Designing a minibinder against a Pseudomonas DUF3077 protein

The target was a DUF3077 domain-containing protein from Pseudomonas. The site was a mostly helical surface, where a stretch of nonpolar side chains lay among polar and charged ones, and the binder was an 80-residue helical miniprotein. Nothing was tested at the bench: all structures and effects on binding were computed predictions.

Target sequence: MMGQATTIQNRFCAFAGDTKEMPLFSVNAGVPADSALESASCLLYTVQRMLTSAADGKGMDEVQSSAILILVDQAKAALDAAWEGIDDAKGLLLTAQAEE

Starting binder: STEEERLVREFFDKSIEKLKKLLKDLKEGKDKEESIQKAKDSIIEHLNKFLKEKEGVISERSRKRVINFVNQHLKLADNL

A model of the two together, with the target as the first chain:
């Protein structure tokens, strides 16, 4: 079961015009890594389906681009938080094995 | 199951179509606050209908997935 690895806190900014010095959003620490990865997958699925119209050659307007950026930022933040949590869990496992 | 995953995918696609309509309404210059609220109401109504109609048909895991998916869409709408 992958439930031992959990996310780390990952601060990010999802809005155009927000200051980069102070992120408006974060991924919560302590979320099971597999749950965070599933959430990221769902966010990206929405992005893929939104991009279907652009693939027919009509282009992409600024409203669509903004929405996609918001979703991609959230998906990347969740993925990065899960990835770092998995790396942290690997370090704890190696430490535990050394203490046997 | 395969059938359970098909129902969940169909739900996702219909919810995404409601987001697409919202984006189109905003592009056309419709009232932003009203358009967002109408879309959120439509998405929530669709979720509630699905959960009621599929009670006992889909697993608890799938119920959590569709609820989380809707929460992602509601959050997007609030951030537009």
């Amino acid at each position: 079961m992958m439930g031992q690895a959990t996310t780390i806190q990952n601060r990010f900014c999802a809005f155009a015009g927000d200051t980069k010095e102070m992120p408006l959003f974060s991924v919560n620490a302590g979320v099971p890594a597999d749950s965070a990865l599933e959430s990221a997958s769902c966010l990206l699925y929405t992005v893929q389906r939104m991009l279907t119209s652009a693939a027919d050659g009509k282009g992409m307007d600024e409203v669509q681009s903004s929405a996609i950026l918001i979703l991609v930022d959230q998906a990347k933040a969740a993925l990065d938080a899960a990835w770092e949590g998995i790396d942290d869990a690997k370090g704890l496992l190696l430490t535990a094995q050394a203490e046997e | 199951s395969t059938e359970e995953e098909r129902l969940v995918r169909e739900f996702f696609d219909k919810s995404i179509e409601k987001l697409k309509k919202l984006l189109k309404d905003l592009k056309e210059g419709k009232d932003k606050e009203e358009s967002i609220q109408k879309a959120k109401d439509s998405i929530i109504e669709h979720l509630n209908k699905f959960l009621k109609e599929k009670e006992g048909v889909i697993s608890e895991r799938s119920r959590k997935r569709v609820i989380n998916f809707v929460n992602q869409h509601l959050k997007l709408a609030d951030n537009l």

At the start, the binder met the site with its first and third helices. Helix 1 ran from the target's Tyr45 and Arg49 past Met50 toward Asp61 and Val63, while helix 3 ran from the target's Glu38 past Thr46 to Ile70 and Gln74. Each mutant was made from the best design so far, the incumbent, and compared with it. Substitutions were carried forward only when a mutant became the new incumbent.

Mutant 1. H73F came out far behind in the prediction. His73, in the binder's third helix, had made a hydrogen bond to the target's Thr46, and with phenylalanine there the binder could not be placed reliably. Phenylalanine keeps a flat ring but has no nitrogen to pair with a threonine hydroxyl, so losing that bond, or fitting in a larger ring, was the likely cost.

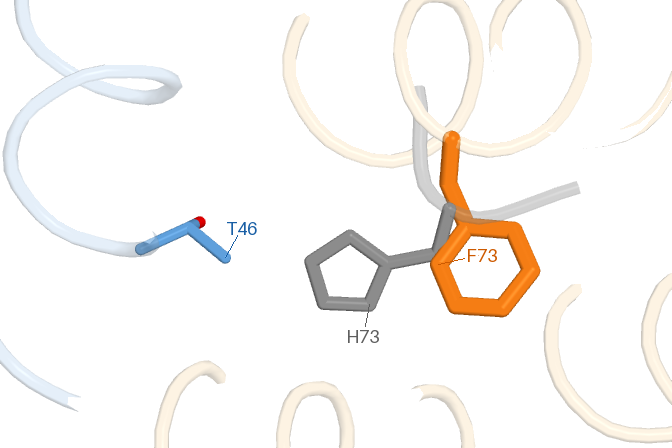
H73F beside the target's Thr46, with the old side chain in gray, the new one in orange and the target residue in blue. Only one of the repeated predictions is pictured each time, with dashes for its possible hydrogen bonds; some don't hold up in repeat predictions, and the text doesn't count them.

Mutant 2. Together, R9L, N79V and L80W were predicted to diminish binding sharply. Arg9 in helix 1 had only grazed the target's Tyr45. At the binder's other end, Asn79 had rested against the target's Phe25 and Ile70, and the terminal Leu80 against Ala67. No dependable complex emerged. Tryptophan may have been too bulky for the leucine's place, but the three effects could not be separated.

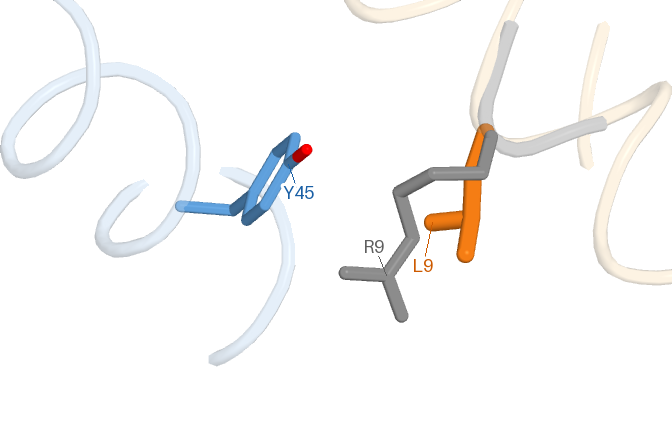
R9L near the target's Tyr45, with the mutant laid onto the earlier design's pose.

Mutant 3. The combination of R9D, L26I and L80V finished far behind the incumbent in the prediction. Besides Arg9's glancing contact, it altered two binder leucines that had leaned on the target's Val63 and Ala67, and the new binding mode was uncertain. Isoleucine and valine are still nonpolar, but they branch near the backbone and might have fitted differently. The charge reversal at position 9 could also have contributed.

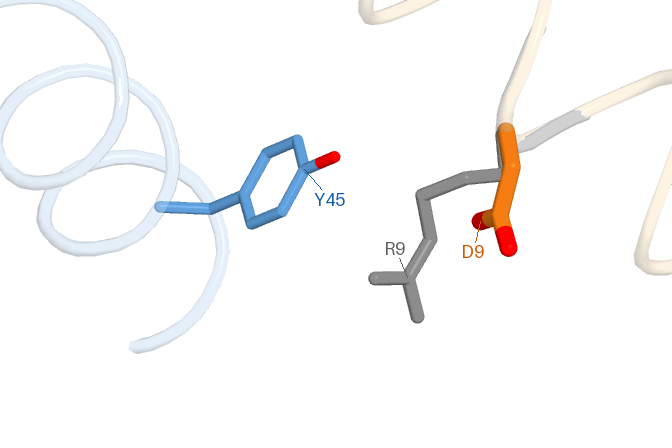
R9D and the target's Tyr45, with the mutant superimposed on the earlier design's pose.

Mutant 4. H46Y was predicted to diminish binding. The binder's His46 sat in helix 2 and had no lasting contact with the target, yet the tyrosine version gave no trustworthy bound structure. The contacts did not explain this result. One possibility is that the larger ring disturbed the packing of the binder's own helices.

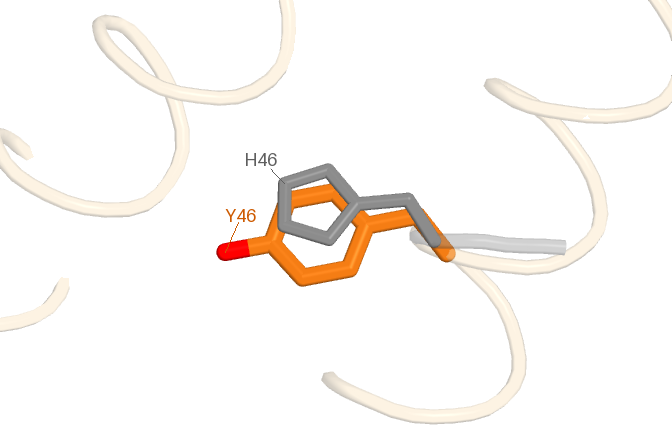
H46Y in the binder, with no target residue close enough to be drawn.

Mutant 5. With F12V, L23F and L26A, predicted binding fell steeply. All three lay in helix 1: Phe12 had lain against the target's Tyr45, Leu23 had nestled among Met50, Val63, Gln64 and Ala67, and Leu26 had touched Val63. The mutant's position on the target was unresolved. Shrinking two side chains while enlarging the most enclosed one plausibly spoiled the fit of this nonpolar face.

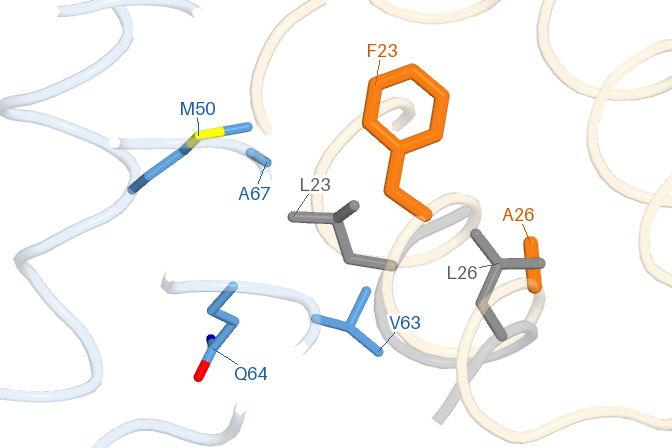
L23F and L26A with the target's Met50, Val63, Gln64 and Ala67, the mutant overlaid on the earlier design's pose.

Mutant 6. R9T, I16M and Q72V put the design far behind in the prediction, with no reliable placement. The binder's Ile16, two turns from Arg9, had fitted against the target's Tyr45, Thr46 and Arg49. In helix 3, Gln72 had hydrogen-bonded to the backbone of the target's Ser39 and touched Leu43. Valine's side chain cannot make that bond, and methionine is more flexible than isoleucine, so either change may have mattered.

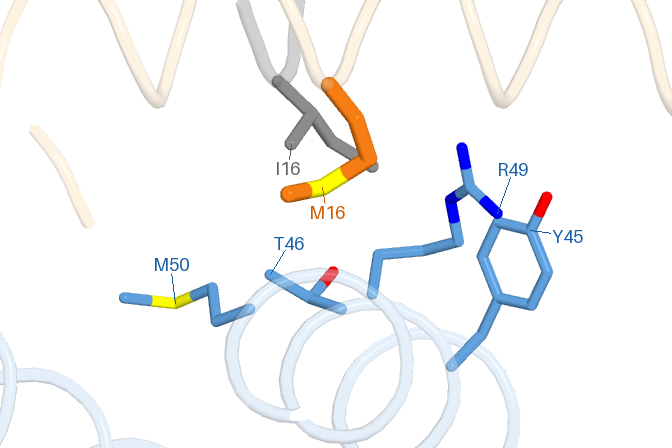
I16M among the target's Tyr45, Thr46, Arg49 and Met50.

Mutant 7. K75N came out ahead in the prediction and became the incumbent. Lys75 in helix 3 had lain against the target's Gln74, whereas the shorter asparagine only brushed it. Reduced contact offered no obvious explanation for the gain. A compact, neutral amide may simply have been easier to accommodate beside the glutamine than a long, charged lysine.

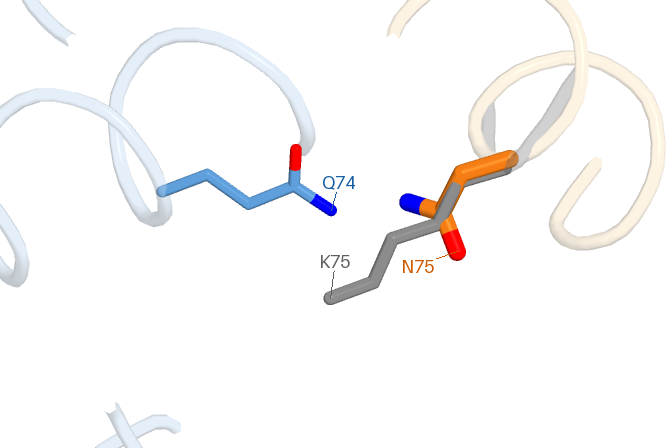
K75N next to the target's Gln74.

Mutant 8. Pairing D13I with R65M greatly diminished predicted binding. Asp13 in helix 1 had made a hydrogen bond to the target's Tyr45 and a salt bridge with Arg49, while Arg65 in helix 3 had paired with the target's Glu38. Neither nonpolar replacement could supply those interactions, which may be why no convincing complex formed. The pair did not reveal which loss weighed more.

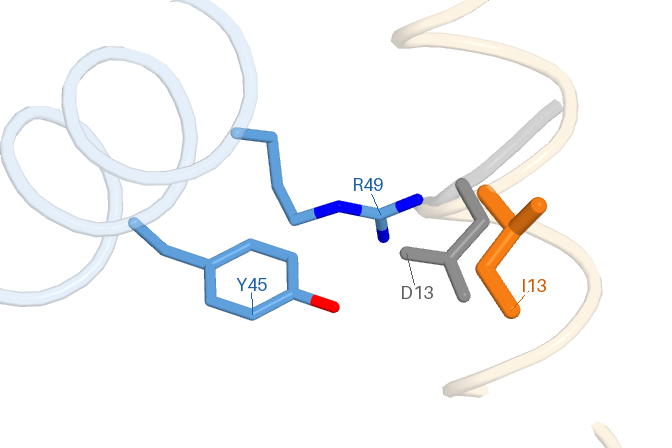
D13I by the target's Tyr45 and Arg49, with the mutant laid onto the earlier design's pose.

Mutant 9. The mutant carrying F12M, K20S and Q72M came out behind in the prediction. Met12 kept phenylalanine's contact with the target's Tyr45 but not with Cys42, and Ser20 removed a positive charge near the target's Arg49 without making a lasting contact. Met72 lay against the target's Ser39, Cys42 and Leu43 but gave up the backbone hydrogen bond, a possible source of the loss. Elsewhere, the binder's Leu26 left Val63, and its Lys27 and Arg61 lost their salt bridges to Asp61 and Glu38 on the target.

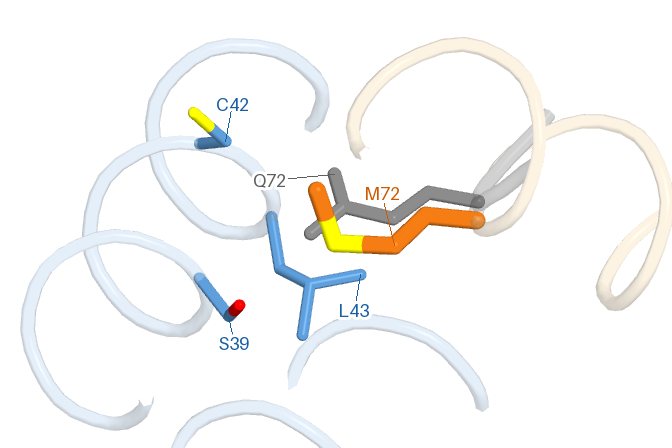
Q72M with the target's Ser39, Cys42 and Leu43.

Mutant 10. L76S alone was enough to leave the design far behind in the prediction. Leu76 in helix 3 had sat in a nonpolar patch formed by the target's Ala67, Ile70 and Leu71, and the serine version found no dependable position. A small, polar side chain could hardly cover that patch, which suggested that the leucine served as a hydrophobic anchor.

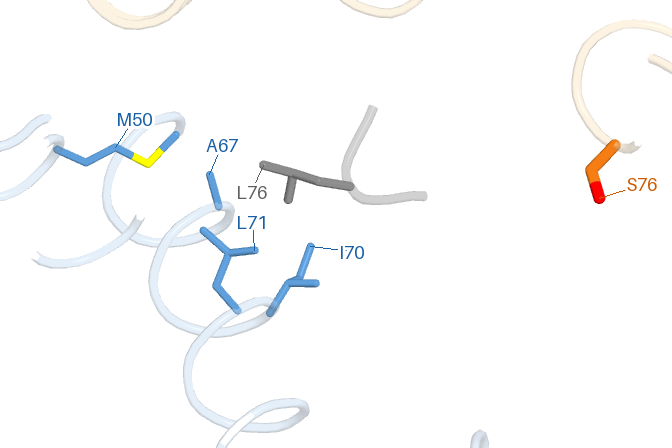
L76S facing the target's Met50, Ala67, Ile70 and Leu71, with the mutant superimposed on the earlier design's pose.

Mutant 11. For K27H with R65P, the prediction was a large loss of binding. The binder's Lys27 and Arg65 had formed salt bridges with the target's Asp61 and Glu38, respectively, and the mutant's contacts could not be read with confidence. Proline lacks a backbone amide hydrogen and tends to break helices, so damage to helix 3 was a reasonable suspicion, though the histidine could not be cleared.

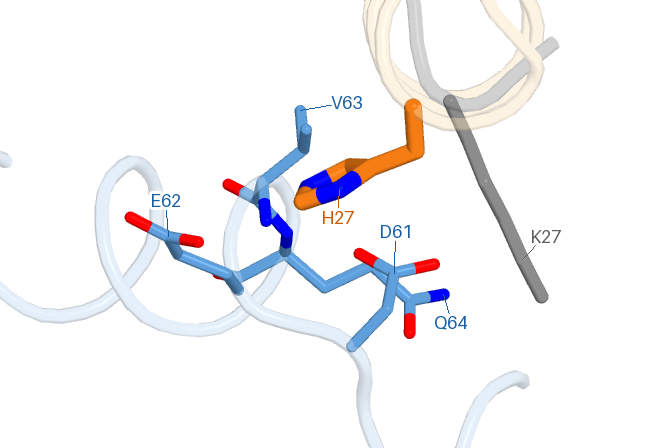
K27H near the target's Asp61, Glu62, Val63 and Gln64, with the mutant overlaid on the earlier design's pose.

Mutant 12. R9V, I16W and R65K landed far behind in the prediction. In the incumbent, Arg9 had rested on the target's Tyr45, Ile16 on Tyr45, Thr46 and Arg49, and Arg65 on Glu38. No clear binding mode remained. Tryptophan is much larger than isoleucine and may have crowded the middle of the interface, although its effect was not isolated.

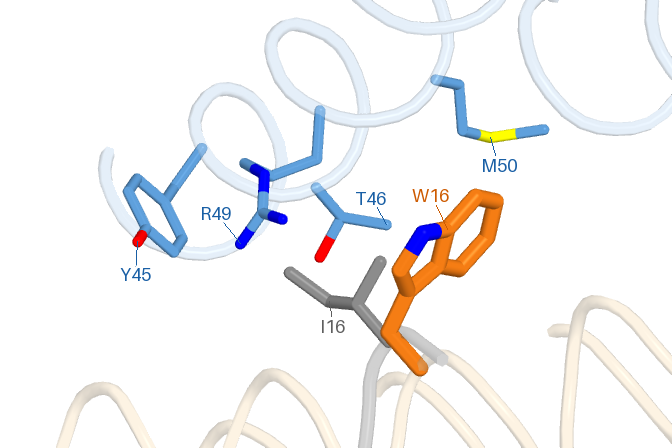
I16W amid the target's Tyr45, Thr46, Arg49 and Met50.

Mutant 13. E17D left predicted binding about the same and was not kept. Glu17 in helix 1 had scarcely reached the target's Arg49, whereas aspartate formed a salt bridge with it. The binder's Asn75 also gained a hydrogen bond to Gln74. The extra bonds brought no evident benefit, perhaps because polar groups must give up interactions with water in order to pair.

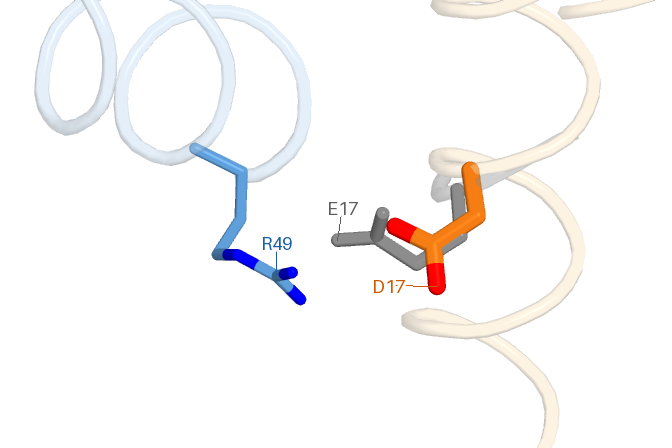
E17D beside the target's Arg49.

Mutant 14. D13Q was predicted to diminish binding severely. The binder's Asp13 had engaged both Tyr45 and Arg49 of the target, and with glutamine the complex became uncertain. Glutamine can still form hydrogen bonds, but it is longer and uncharged. This single substitution pointed to a need for a short, acidic side chain here, consistent with mutant 8.

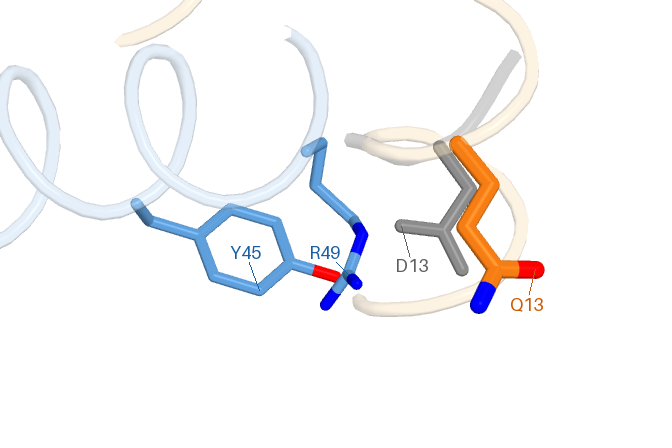
D13Q with the target's Tyr45 and Arg49.

Mutant 15. K20E and K27S together boosted predicted binding, and both were carried forward. Lys20 in helix 1 had held its positive charge close to the target's Arg49; glutamate removed that likely repulsion and hydrogen-bonded to the target's Ser53. Ser27 replaced lysine's salt bridge to the target's Asp61 with a hydrogen bond. Better charge matching at position 20 was a plausible reason, but the gain belonged to the pair.

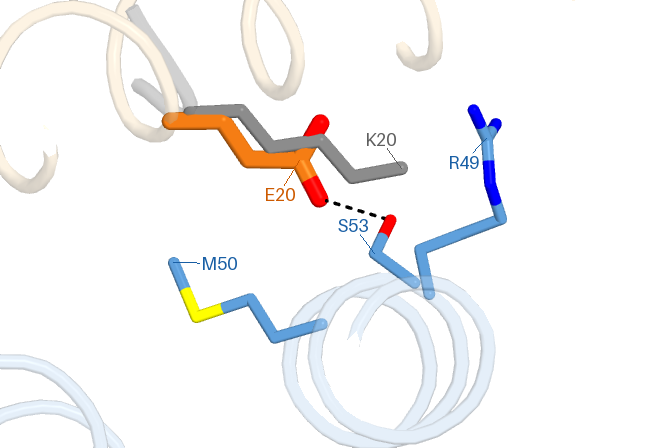
K20E near the target's Arg49, Met50 and Ser53.

Mutant 16. The set of F12M, K24D and R65K came out ahead in the prediction and gave the next incumbent. Lys24 in helix 1 had made no lasting contact, while aspartate formed a salt bridge with Lys58 in a target loop. Met12 stayed on the target's Tyr45 but lost Cys42, and Lys65 settled against Cys42 in place of arginine's bridge to Glu38. The new charge pair may have outweighed those losses. Although F12M and R65K had each appeared in a losing mutant, both were at least tolerated here.

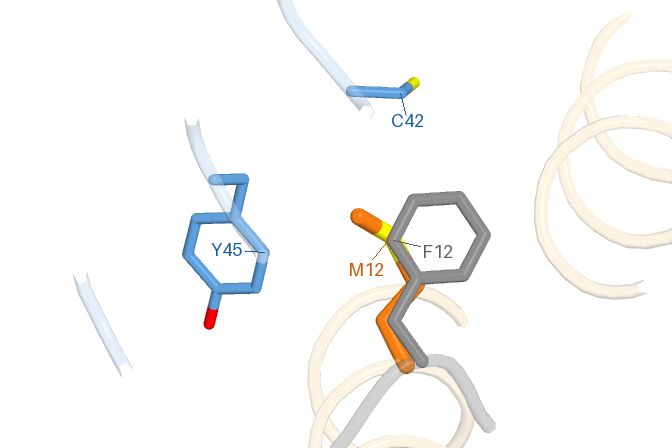
F12M alongside the target's Cys42 and Tyr45.

Mutant 17. With R9Q, the prediction was roughly level, so the incumbent stayed. The binder's Arg9 had lain against the target's Tyr45, and glutamine hydrogen-bonded to the same residue. The even trade suggested that a positive charge was not essential here, and that earlier losses involving position 9 may have owed more to the accompanying substitutions.

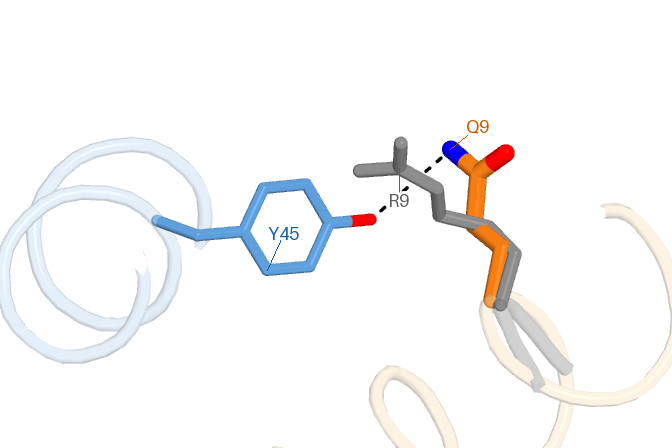
R9Q next to the target's Tyr45.

Mutant 18. E20R plus L26F brought a steep drop in predicted binding. Arg20 lost the hydrogen bond to the target's Ser53, and the binder shifted, with Phe26 meeting the target's Met2, Leu37 and Ile86 instead of Val63. The binder's Asp13 and Phe69 also stopped pressing against Arg49 and Tyr45, respectively. The restored positive charge, the bulkier ring or both may have unsettled the earlier arrangement.

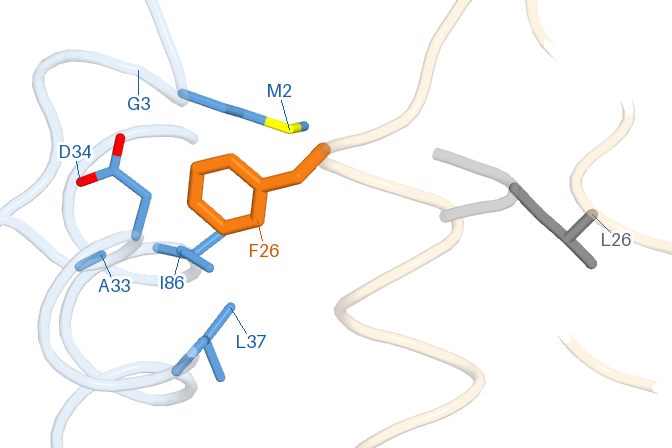
L26F with the target's Met2, Gly3, Ala33, Asp34, Leu37 and Ile86, the old binder laid onto the new pose.

Mutant 19. Combining E20V and S27K left the design far behind in the prediction. Val20 only skimmed the target's Met50 and Ser53, without glutamate's hydrogen bond. Lys27 touched the target's Asp61 and bonded to the backbone of Lys58. The binder's Lys65 gained contact with Glu38, but its Leu23 came off Val63 and its Phe69 off Tyr45. Since valine is uncharged, the result hinted that the Glu20 and Ser27 pair offered more than relief from repulsion.

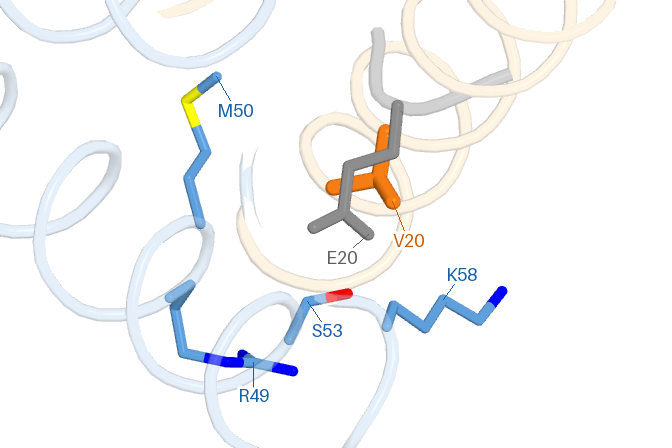
E20V among the target's Arg49, Met50, Ser53 and Lys58.

The best design overall was mutant 16, which differed from the start by F12M, K20E, K24D, K27S, R65K and K75N. It came out far ahead of the starting binder in the prediction, and its interface was modelled with confidence.

Final binder: STEEERLVREFMDKSIEKLEKLLDDLSEGKDKEESIQKAKDSIIEHLNKFLKEKEGVISERSRKKVINFVNQHLNLADNL

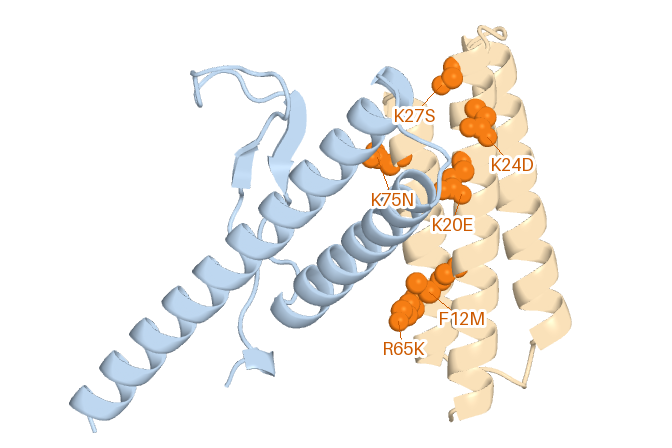
The whole final complex, with the target in pale blue, the binder in pale orange and the side chains that differ from the start as orange spheres.

Against this target, the predictions favored a nonpolar core of well-fitted side chains on two helices. The clearest case was the binder's Leu76, set against the target's Ala67, Ile70 and Leu71. Ile16, Leu19, Leu23 and Leu26 of the binder covered the surface from the target's Tyr45 through Met50 to Val63, with binder residues Met12 and Phe69 also meeting Tyr45. Support for these other positions came only from contacts or combined substitutions.

Among polar residues, the predictions favored a short acid at binder position 13 for the target's Tyr45 and Arg49, and a hydrogen-bonding histidine at 73 for Thr46. Less directly, they supported glutamine at 72 for the target's backbone near Ser39. The designs that came out ahead added a small, neutral amide at 75 beside Gln74 and, as parts of combinations, acids at 20 and 24 near the target's Arg49, Ser53 and Lys58, with serine at 27 facing Asp61.

The changes to avoid, by the same predictions, were removing the charge at binder position 13, the hydrogen bond at 73 or the nonpolar bulk at 76, and placing tyrosine at 46 in helix 2. The combined mutants also cautioned against a positive charge at 20, large aromatic rings at 16, 23 or 26, and proline within helix 3.